User: The target is an ASCH domain-containing protein from Bacillota.

Target sequence: MDGLIIKEKWLRLILSGLKSWEIRGSRTKKRGTIYLIQSGSSHIMGQVDIVDCIELTKERYEKNRGKHCIEAGWESLPYSAPYAWVLENCVQYQKPIPYKHPQGAVIWVKGIAREREVEQHEV

Starting nanobody, numbered sequentially along the chain: EVQLVESGGGLVQPGGSLRLSCAASDYTFRFYKMGWYRQAPGKGREFVAAIGYNGLTHYADSVKGRFTISRDNSKNTVYLQMNSLRAEDTAVYYCAAENYRRPSTEYWGQGTQVTVSS

Here is the predicted structure of the unmutated complex.
């Protein structure tokens, strides 16, 4: 299962249910369940479903500030054609799950093999 | 089906305060993201504040530091404390609810009028 890398600020909003629109500079055809990865942590914090991808206009962006939770104005977005990746069924894990971060991955981690914690090795 | 009923709107002078309430009819209220939106005459509806099921809050820049959203799950109620009110806060205020698993399904109250005038 693939994981989406997100900075802590935005990830906290997603995991709380406040942010259901992830704003990106490109369309995605990806649908279904993905892992949520906190940038720089090498841990999976939870999971969510991508259910839709919507091209934004200024009007749609401003009407839906309660969904994307971005403070910046439309003109300040670093994208020429922003998209909302629409999220549902968000689940925050009680314990973050370690994984081996591939060198060079910045947006997606493909085919994650989850590291298993072996509790019986502790004294 | 969630039914939402707002109360607490009214007429207030600039610099004054009001507290809005929104009562929900659904026993599963604790699983909802609750929010406040407002619509001034001739304008589109705009986001004001939201509170997640775990208590995390988010505010529009125009109300940060003046408005506080809170919830009481035992009373199925969300509140908006509005301080330092300005003329530009005049609007109909709407309560909204989204189940965090299905945020595309939204429930709305009928709205309550807030008027800030000298």
């Amino acid at each position: 299962m693939d994981g989406l890398i997100i900075k802590e600020k935005w990830l906290r909003l997603i995991l709380s249910g406040l942010k259901s629109w992830e704003i990106r500079g490109s369309r995605t055809k990806k649908r279904g369940t993905i892992y949520l990865i906190q940038s720089g942590s090498s841990h999976i914090m939870g999971q969510v479903d991508i259910v839709d991808c919507i091209e934004l206009t200024k009007e749609r962006y401003e009407k839906n500030r309660g969904k994307h939770c971005i403070e910046a104005g439309w003109e300040s977005l670093p994208y020429s054609a922003p998209y909302a990746w629409v999220l549902e069924n968000c689940v925050q894990y009680q314990k973050p799950i370690p994984y081996k971060h591939p060198q060079g991955a910045v947006i997606w981690v493909k085919g994650i093999a989850r590291e298993r914690e072996v509790e019986q090795h502790e004294v | 089906e969630v039914q939402l009923v707002e109360s607490g709107g009214g007429l207030v002078q600039p610099g004054g305060s009001l507290r809005l309430s929104c009562a929900a009819s659904d026993y599963t209220f604790r699983f909802y993201k609750m929010g406040w939106y407002r619509q001034a005459p001739g304008k589109g509806r705009e986001f004001v504040a939201a509170i997640g099921y775990n208590g995390l809050t988010h505010y529009a820049d125009s109300v940060k530091g003046r408005f506080t959203i809170s919830r009481d799950n035992s009373k199925n109620t969300v509140y908006l404390q509005m301080n330092s009110l300005r003329a530009e806060d005049t609007a109909v205020y709407y309560c909204a609810a989204e189940n965090y698993r299905r945020p595309s399904t939204e429930y709305w109250g009928q709205g309550t009028q807030v008027t800030v005038s000298s």

All structures and binding effects here are predicted by computation, not measured in a laboratory.

The first variant is L56K/R101H/S104Y. The binder's L56 rests on target R12, L13, S16 and L18, its R101 forms a backbone hydrogen bond with target N89, and its S104 hydrogen-bonds to target E88. Evaluate the effect on affinity.

Expert: Predicted affinity decreases sharply. No reliable binding arrangement emerges, so the new contacts are unknown. Lysine may be unwelcome beside the target's positive R12, but any of the mutations could be responsible.

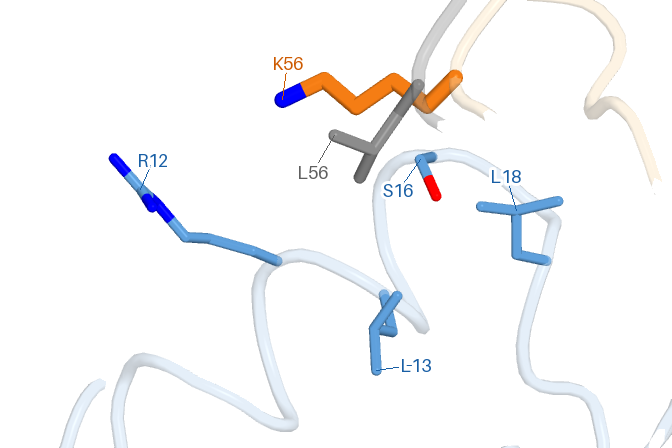
L56K near target R12, L13, S16 and L18, with the old side chain gray, the new one orange and target residues blue. Each close-up shows one of several predicted models, with close polar atoms joined by dashes; the text goes by what most predictions agree on, which may be fewer bonds.

User: L56D/H58F/E98S also replaces that leucine. The binder's H58 lies against target C69, and its E98 forms a salt bridge with target K67. Keep or toss, binding-wise?

Expert: Either. Predicted binding is about the same, so the starting design stays. D56 pairs with target R12 but leaves L13 and L18, while F58 spreads across target C69, I70 and E71. Binder residues 98, 103 and 106 all lose their bonds to target K67. Gains and losses may cancel.

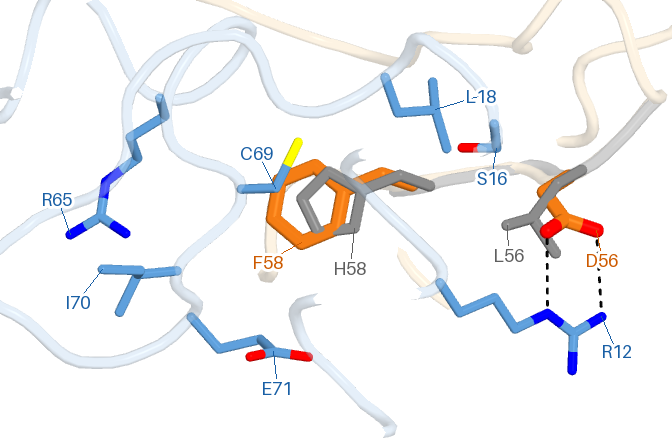
L56D and H58F with target R12, S16, L18, C69, I70 and E71.

User: L56N/S104A replaces the leucine on the target's R12–L18 patch and the serine bonded to target E88. Tell me plainly whether it helps or harms.

Expert: It harms predicted binding. N56 keeps only target S16, A104 hardly reaches target E88, and the binder's P103 loses its backbone bond to target K67. Losing both nonpolar contact and hydrogen bonds probably explains the decline.

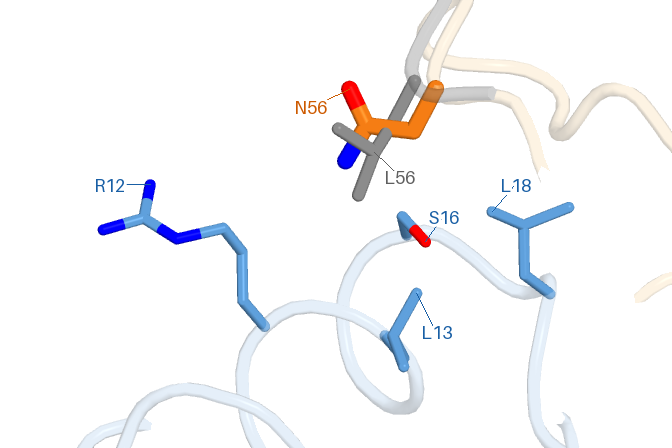
L56N beside target R12, L13, S16 and L18.

User: Evaluate K33R/N54L. The binder's K33 hydrogen-bonds to the backbones of target L18 and G66, and its N54 touches target S16.

Expert: Computed affinity falls steeply, with no dependable model of the complex. Arginine's broader tip may not fit where lysine does, or leucine may suit the polar S16 poorly.

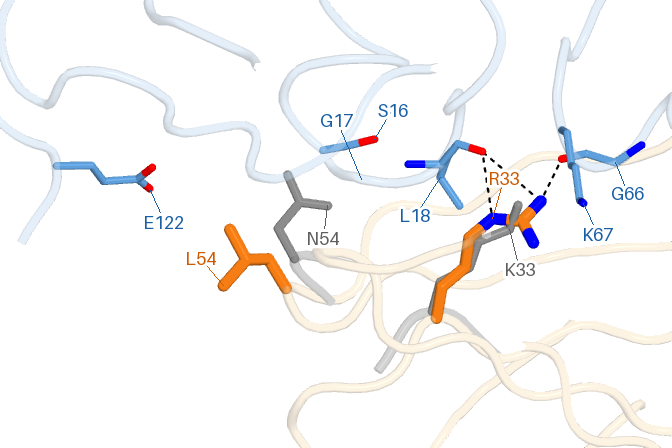
K33R and N54L with target S16, G17, L18, G66 and K67.

User: In A50I/I51M/R101L, the binder's A50 and I51 only graze target L18, while its R101 contacts target N89. Keep or toss?

Expert: Toss; predicted binding worsens. I50 gains contact with target L18 and G66, and M51 remains peripheral. L101 loses the backbone bond and close contact with target N89, which may outweigh that gain.

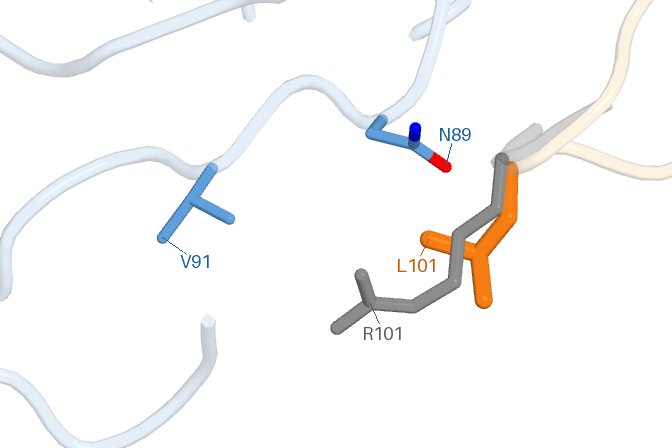
R101L near target N89 and V91.

User: Does Y100S/E106R help or harm? The binder's Y100 brushes target N89 and C90, and its E106 pairs with target K67.

Expert: It is predicted to harm binding greatly. S100 only skims target G17, and R106 hardly meets target K67, which also loses its bonds to binder E98 and P103. Putting a positive charge near that lysine plausibly unsettles the binder's CDR3 loop.

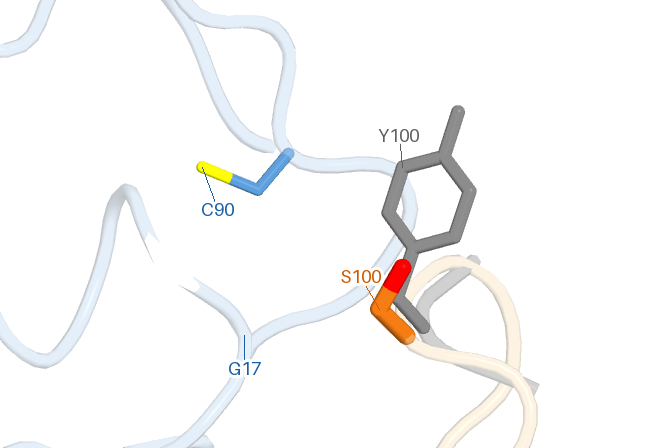
Y100S near target G17 and C90.

User: Evaluate A50F/Y100W. The binder's A50 has only slight contact with target L18, as does its Y100 with target N89 and C90.

Expert: Expected affinity decreases greatly. W100 settles against target C90, F50 makes little contact despite its size, and binder P103 loses its bond to target K67. These changes don't readily explain so large a drop.

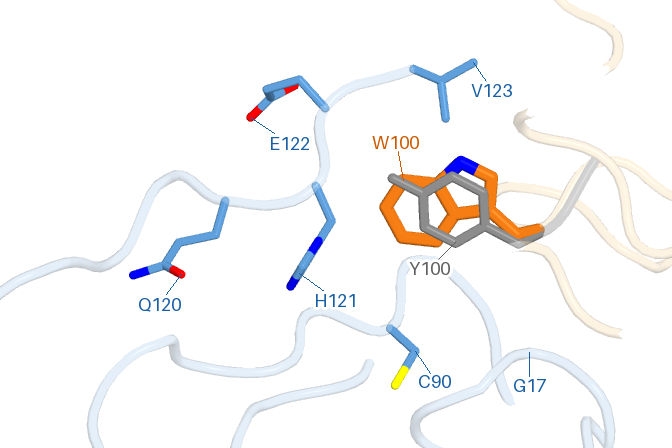
Y100W with target G17, C90 and Q120 through V123.

User: Y32R/H58Y/E106A changes a tyrosine with no lasting target contact, the histidine on target C69 and the glutamate paired with target K67. Keep or toss?

Expert: Toss; predicted binding is far worse, and the binder cannot be placed reliably. Removing the glutamate's charge may contribute, but its effect can't be separated from the others.

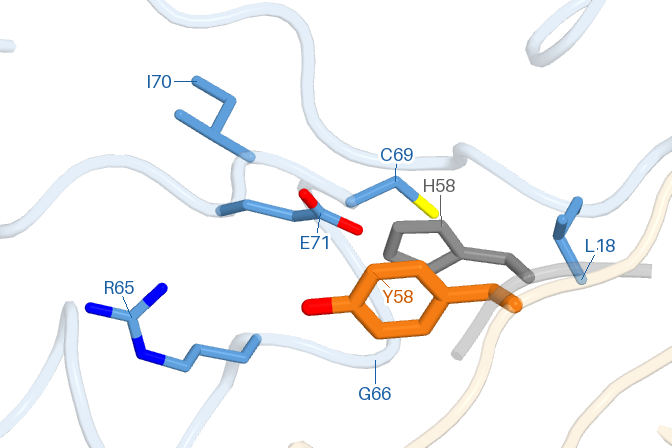
H58Y with target R65, G66, C69, I70 and E71.

User: Tell me plainly about H58F/E98G, which replaces the histidine on target C69 and the other glutamate paired with target K67.

Expert: It helps predicted binding and becomes the best design so far. F58 lies against target R65, C69 and E71, while G98 makes no stable contact. Binder P103 and S104 lose their hydrogen bonds to target K67 and E88, and binder F31 reaches target V123. The nonpolar ring's wider coverage may drive the gain, though glycine could also let CDR3 resettle.

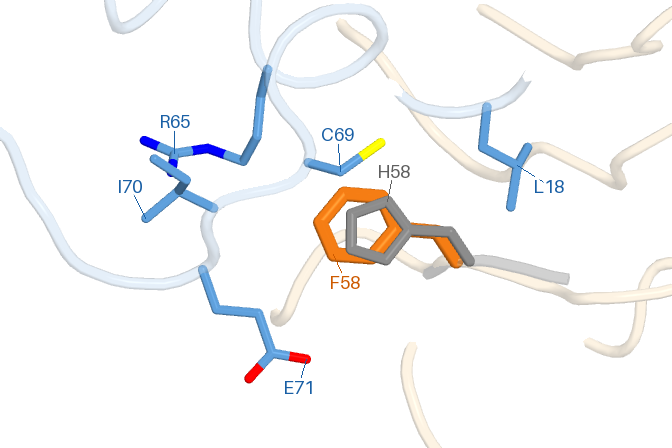
H58F with target L18, R65, C69, I70 and E71.

User: Building on that, evaluate T28N/Y53F/L56D. The binder's T28 has no regular contact, its Y53 touches target S16, G17 and V123, and its L56 still covers the target's R12–L18 patch.

Expert: Predicted affinity decreases. N28 stays out of contact, and F53 keeps a backbone bond to target S16 while trading V123 for C90. D56 forms a salt bridge with target R12 but abandons L13 and L18, probably a poor exchange.

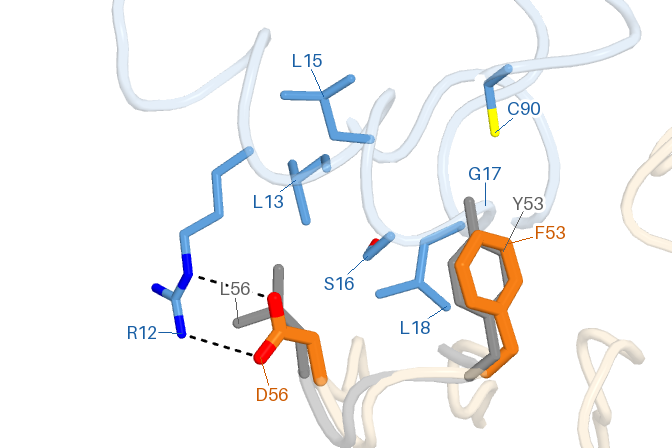
Y53F and L56D with target R12, L13, S16, G17, L18 and C90.

User: G52A/L56D changes the same leucine and a glycine that scarcely meets target S16 and L18. Keep or toss?

Expert: Toss; modelled binding worsens. A52 fits against target S16 and L18, but D56 retains only S16, and binder Y53 and N54 lose their backbone bond and contact there, respectively. The binder's CDR2 loop seems to sit less snugly overall.

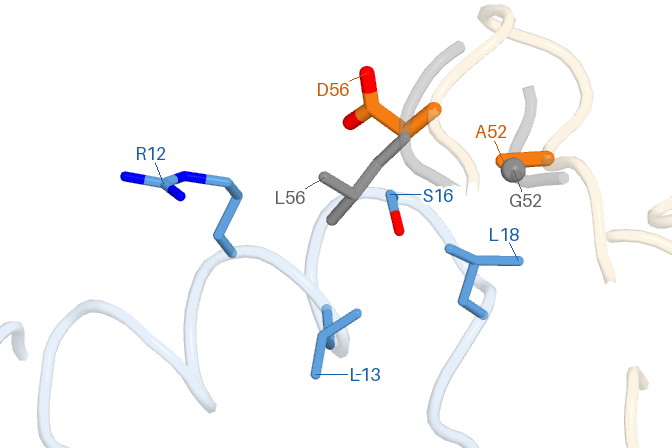
G52A and L56D with target R12, L13, S16 and L18.

User: Does T28N/L56D help or harm? It replaces the noncontacting threonine and the leucine on target R12, L13, S16 and L18.

Expert: It harms, by prediction. D56 again pairs with target R12 and leaves L13 and L18. Since N28 makes no steady contact, aspartate is the likelier cause: a surface salt bridge, competing with water, apparently cannot replace leucine's nonpolar contacts.

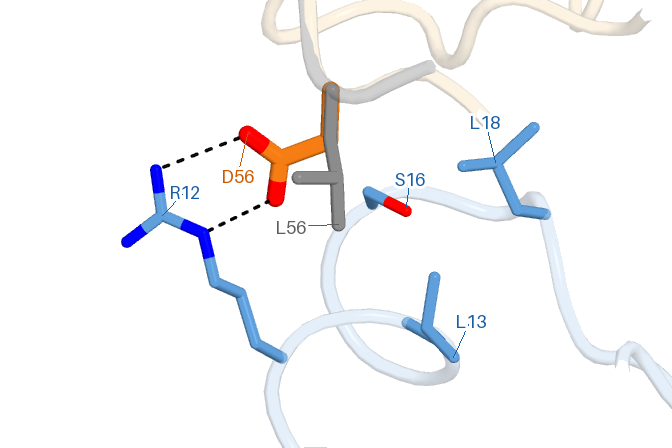
L56D beside target R12, L13, S16 and L18.

User: Evaluate I51L/T57F/F58I. The binder's I51 and T57 only brush target L18, while its F58 covers target R65, C69 and E71.

Expert: Predicted affinity drops a long way. L51 and F57 remain marginal, and I58 touches target L18 and C69 but leaves R65 and E71. Binder F31 and Y100 also lose target V123. A branched side chain may be a poor substitute for the flat ring.

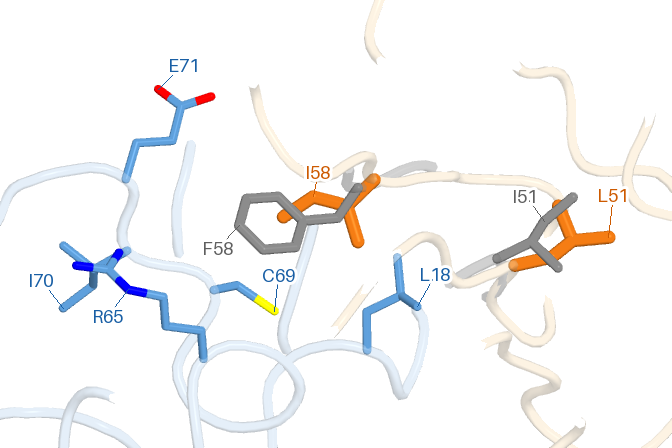
F58I and I51L with target L18, R65, C69, I70 and E71.

User: N54V/L56P/R101W alters the asparagine on target S16, the leucine on the target's R12–L18 patch and the arginine whose backbone bonds to target N89. Keep or toss?

Expert: Toss; computed binding is much worse, with no credible docked structure. Proline could distort CDR2, though the other mutations may also be disruptive.

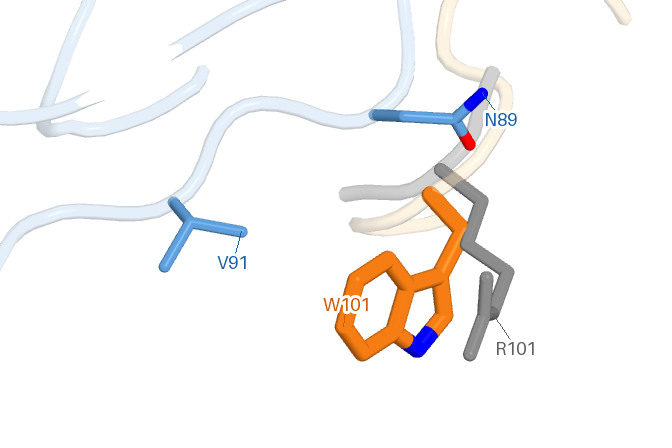
R101W near target N89 and V91.

User: Tell me plainly about T28N/G52A/T105Y. Neither binder threonine holds a target contact, and G52 just grazes target S16 and L18.

Expert: It helps predicted binding and is now the best design so far. A52 nestles against target S16 and L18, Y105 lightly touches target L18 and G66, and N28 stays clear. Binder K33 shifts its hydrogen bond from the backbone of target L18 to G17, and binder F58 adds target I70. Alanine's methyl may fill a small gap, although no variant isolates it. Its earlier pairing with L56D may have masked a benefit.

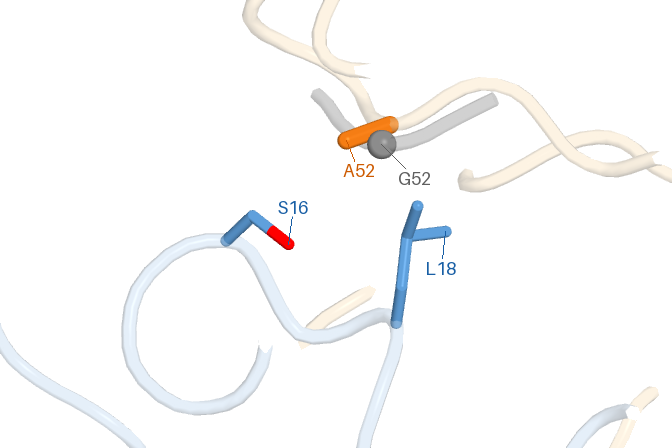
G52A beside target S16 and L18.

User: From that design, evaluate A52V/T57L. The binder's A52 sits against target S16 and L18, and its T57 barely reaches L18.

Expert: Predicted affinity decreases sharply, and no trustworthy complex forms. A space that accepts alanine may be too tight for valine, though T57L could share the blame.

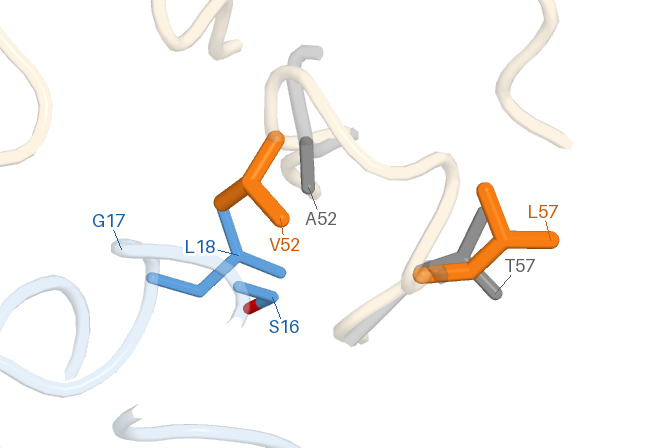
A52V and T57L, laid onto the earlier design's pose, with target S16, G17 and L18.

User: In L56F/Y100W/P103I, the binder's L56 touches target R12, L13 and S16, and its Y100 touches target C90. Its P103 rests on target V86 and E88, with a backbone bond to S20. Keep or toss?

Expert: Toss; expected binding worsens greatly. F56 and W100 make only glancing contact, and I103 touches target S20, L87 and E88 without the hydrogen bond. The bulkier side chains seem to fit poorly, and losing proline may loosen CDR3.

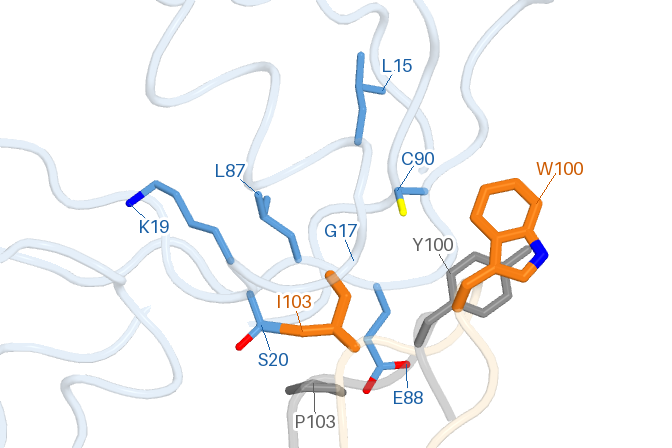
P103I and Y100W with target G17, S20, L87, E88 and C90.

User: Does F58E/Y100F help or harm? The binder's F58 spans target R65, C69, I70 and E71, and its Y100 lies on target C90.

Expert: It harms predicted binding. F100 keeps target C90. E58 forms a salt bridge with target R65 and touches L13 and C69, but leaves I70 and E71, and binder K64 loses its salt bridge with E71. The new charge pair probably fails to repay the ring's lost coverage.

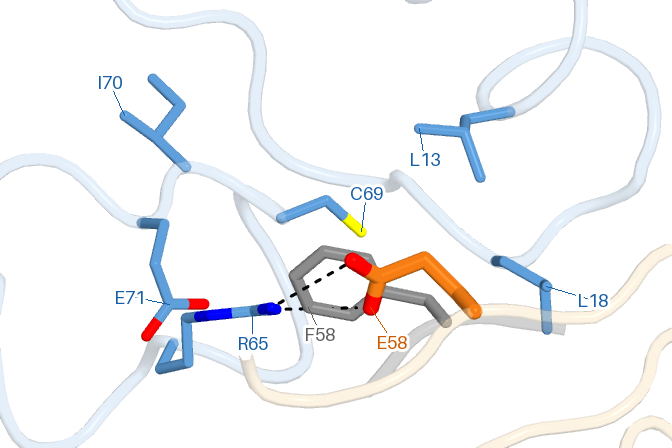
F58E with target L13, R65, C69, I70 and E71.

User: Which design is best overall, and what does this target want?

Expert: The best carries T28N/G52A/H58F/E98G/T105Y. It is predicted to bind far better than the start, with a confidently modelled interface.

Final sequence: EVQLVESGGGLVQPGGSLRLSCAASDYNFRFYKMGWYRQAPGKGREFVAAIAYNGLTFYADSVKGRFTISRDNSKNTVYLQMNSLRAEDTAVYYCAAGNYRRPSYEYWGQGTQVTVSS

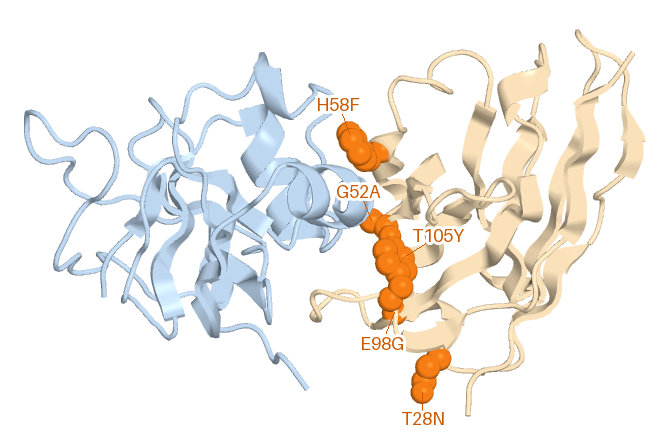
The whole final complex, with the target pale blue, the binder pale orange and side chains that differ from the start as orange spheres.

The predictions favor close, mostly nonpolar contact, though every variant combines mutations, so individual preferences are inferred. On the target's R12–L18 patch, they favor leucine at binder position 56 and a small alanine at 52, with binder K33 bonding to the target backbone. On the target's R65–E71 stretch, they favor phenylalanine at 58, flanked by binder F47 on target R65 and G66 and binder K64 paired with target E71. In CDR3, they favor keeping Y100 on target C90, R101 on target N89 and P103 by target S20, V86 and E88.

The salt bridge from binder E98 appears dispensable, whereas both variants replacing binder E106 fare much worse. The predictions argue against adding bulk at binder positions 50, 52, 57 or 100, and against trading the nonpolar side chains at 56 or 58 for charged ones, even when a salt bridge results.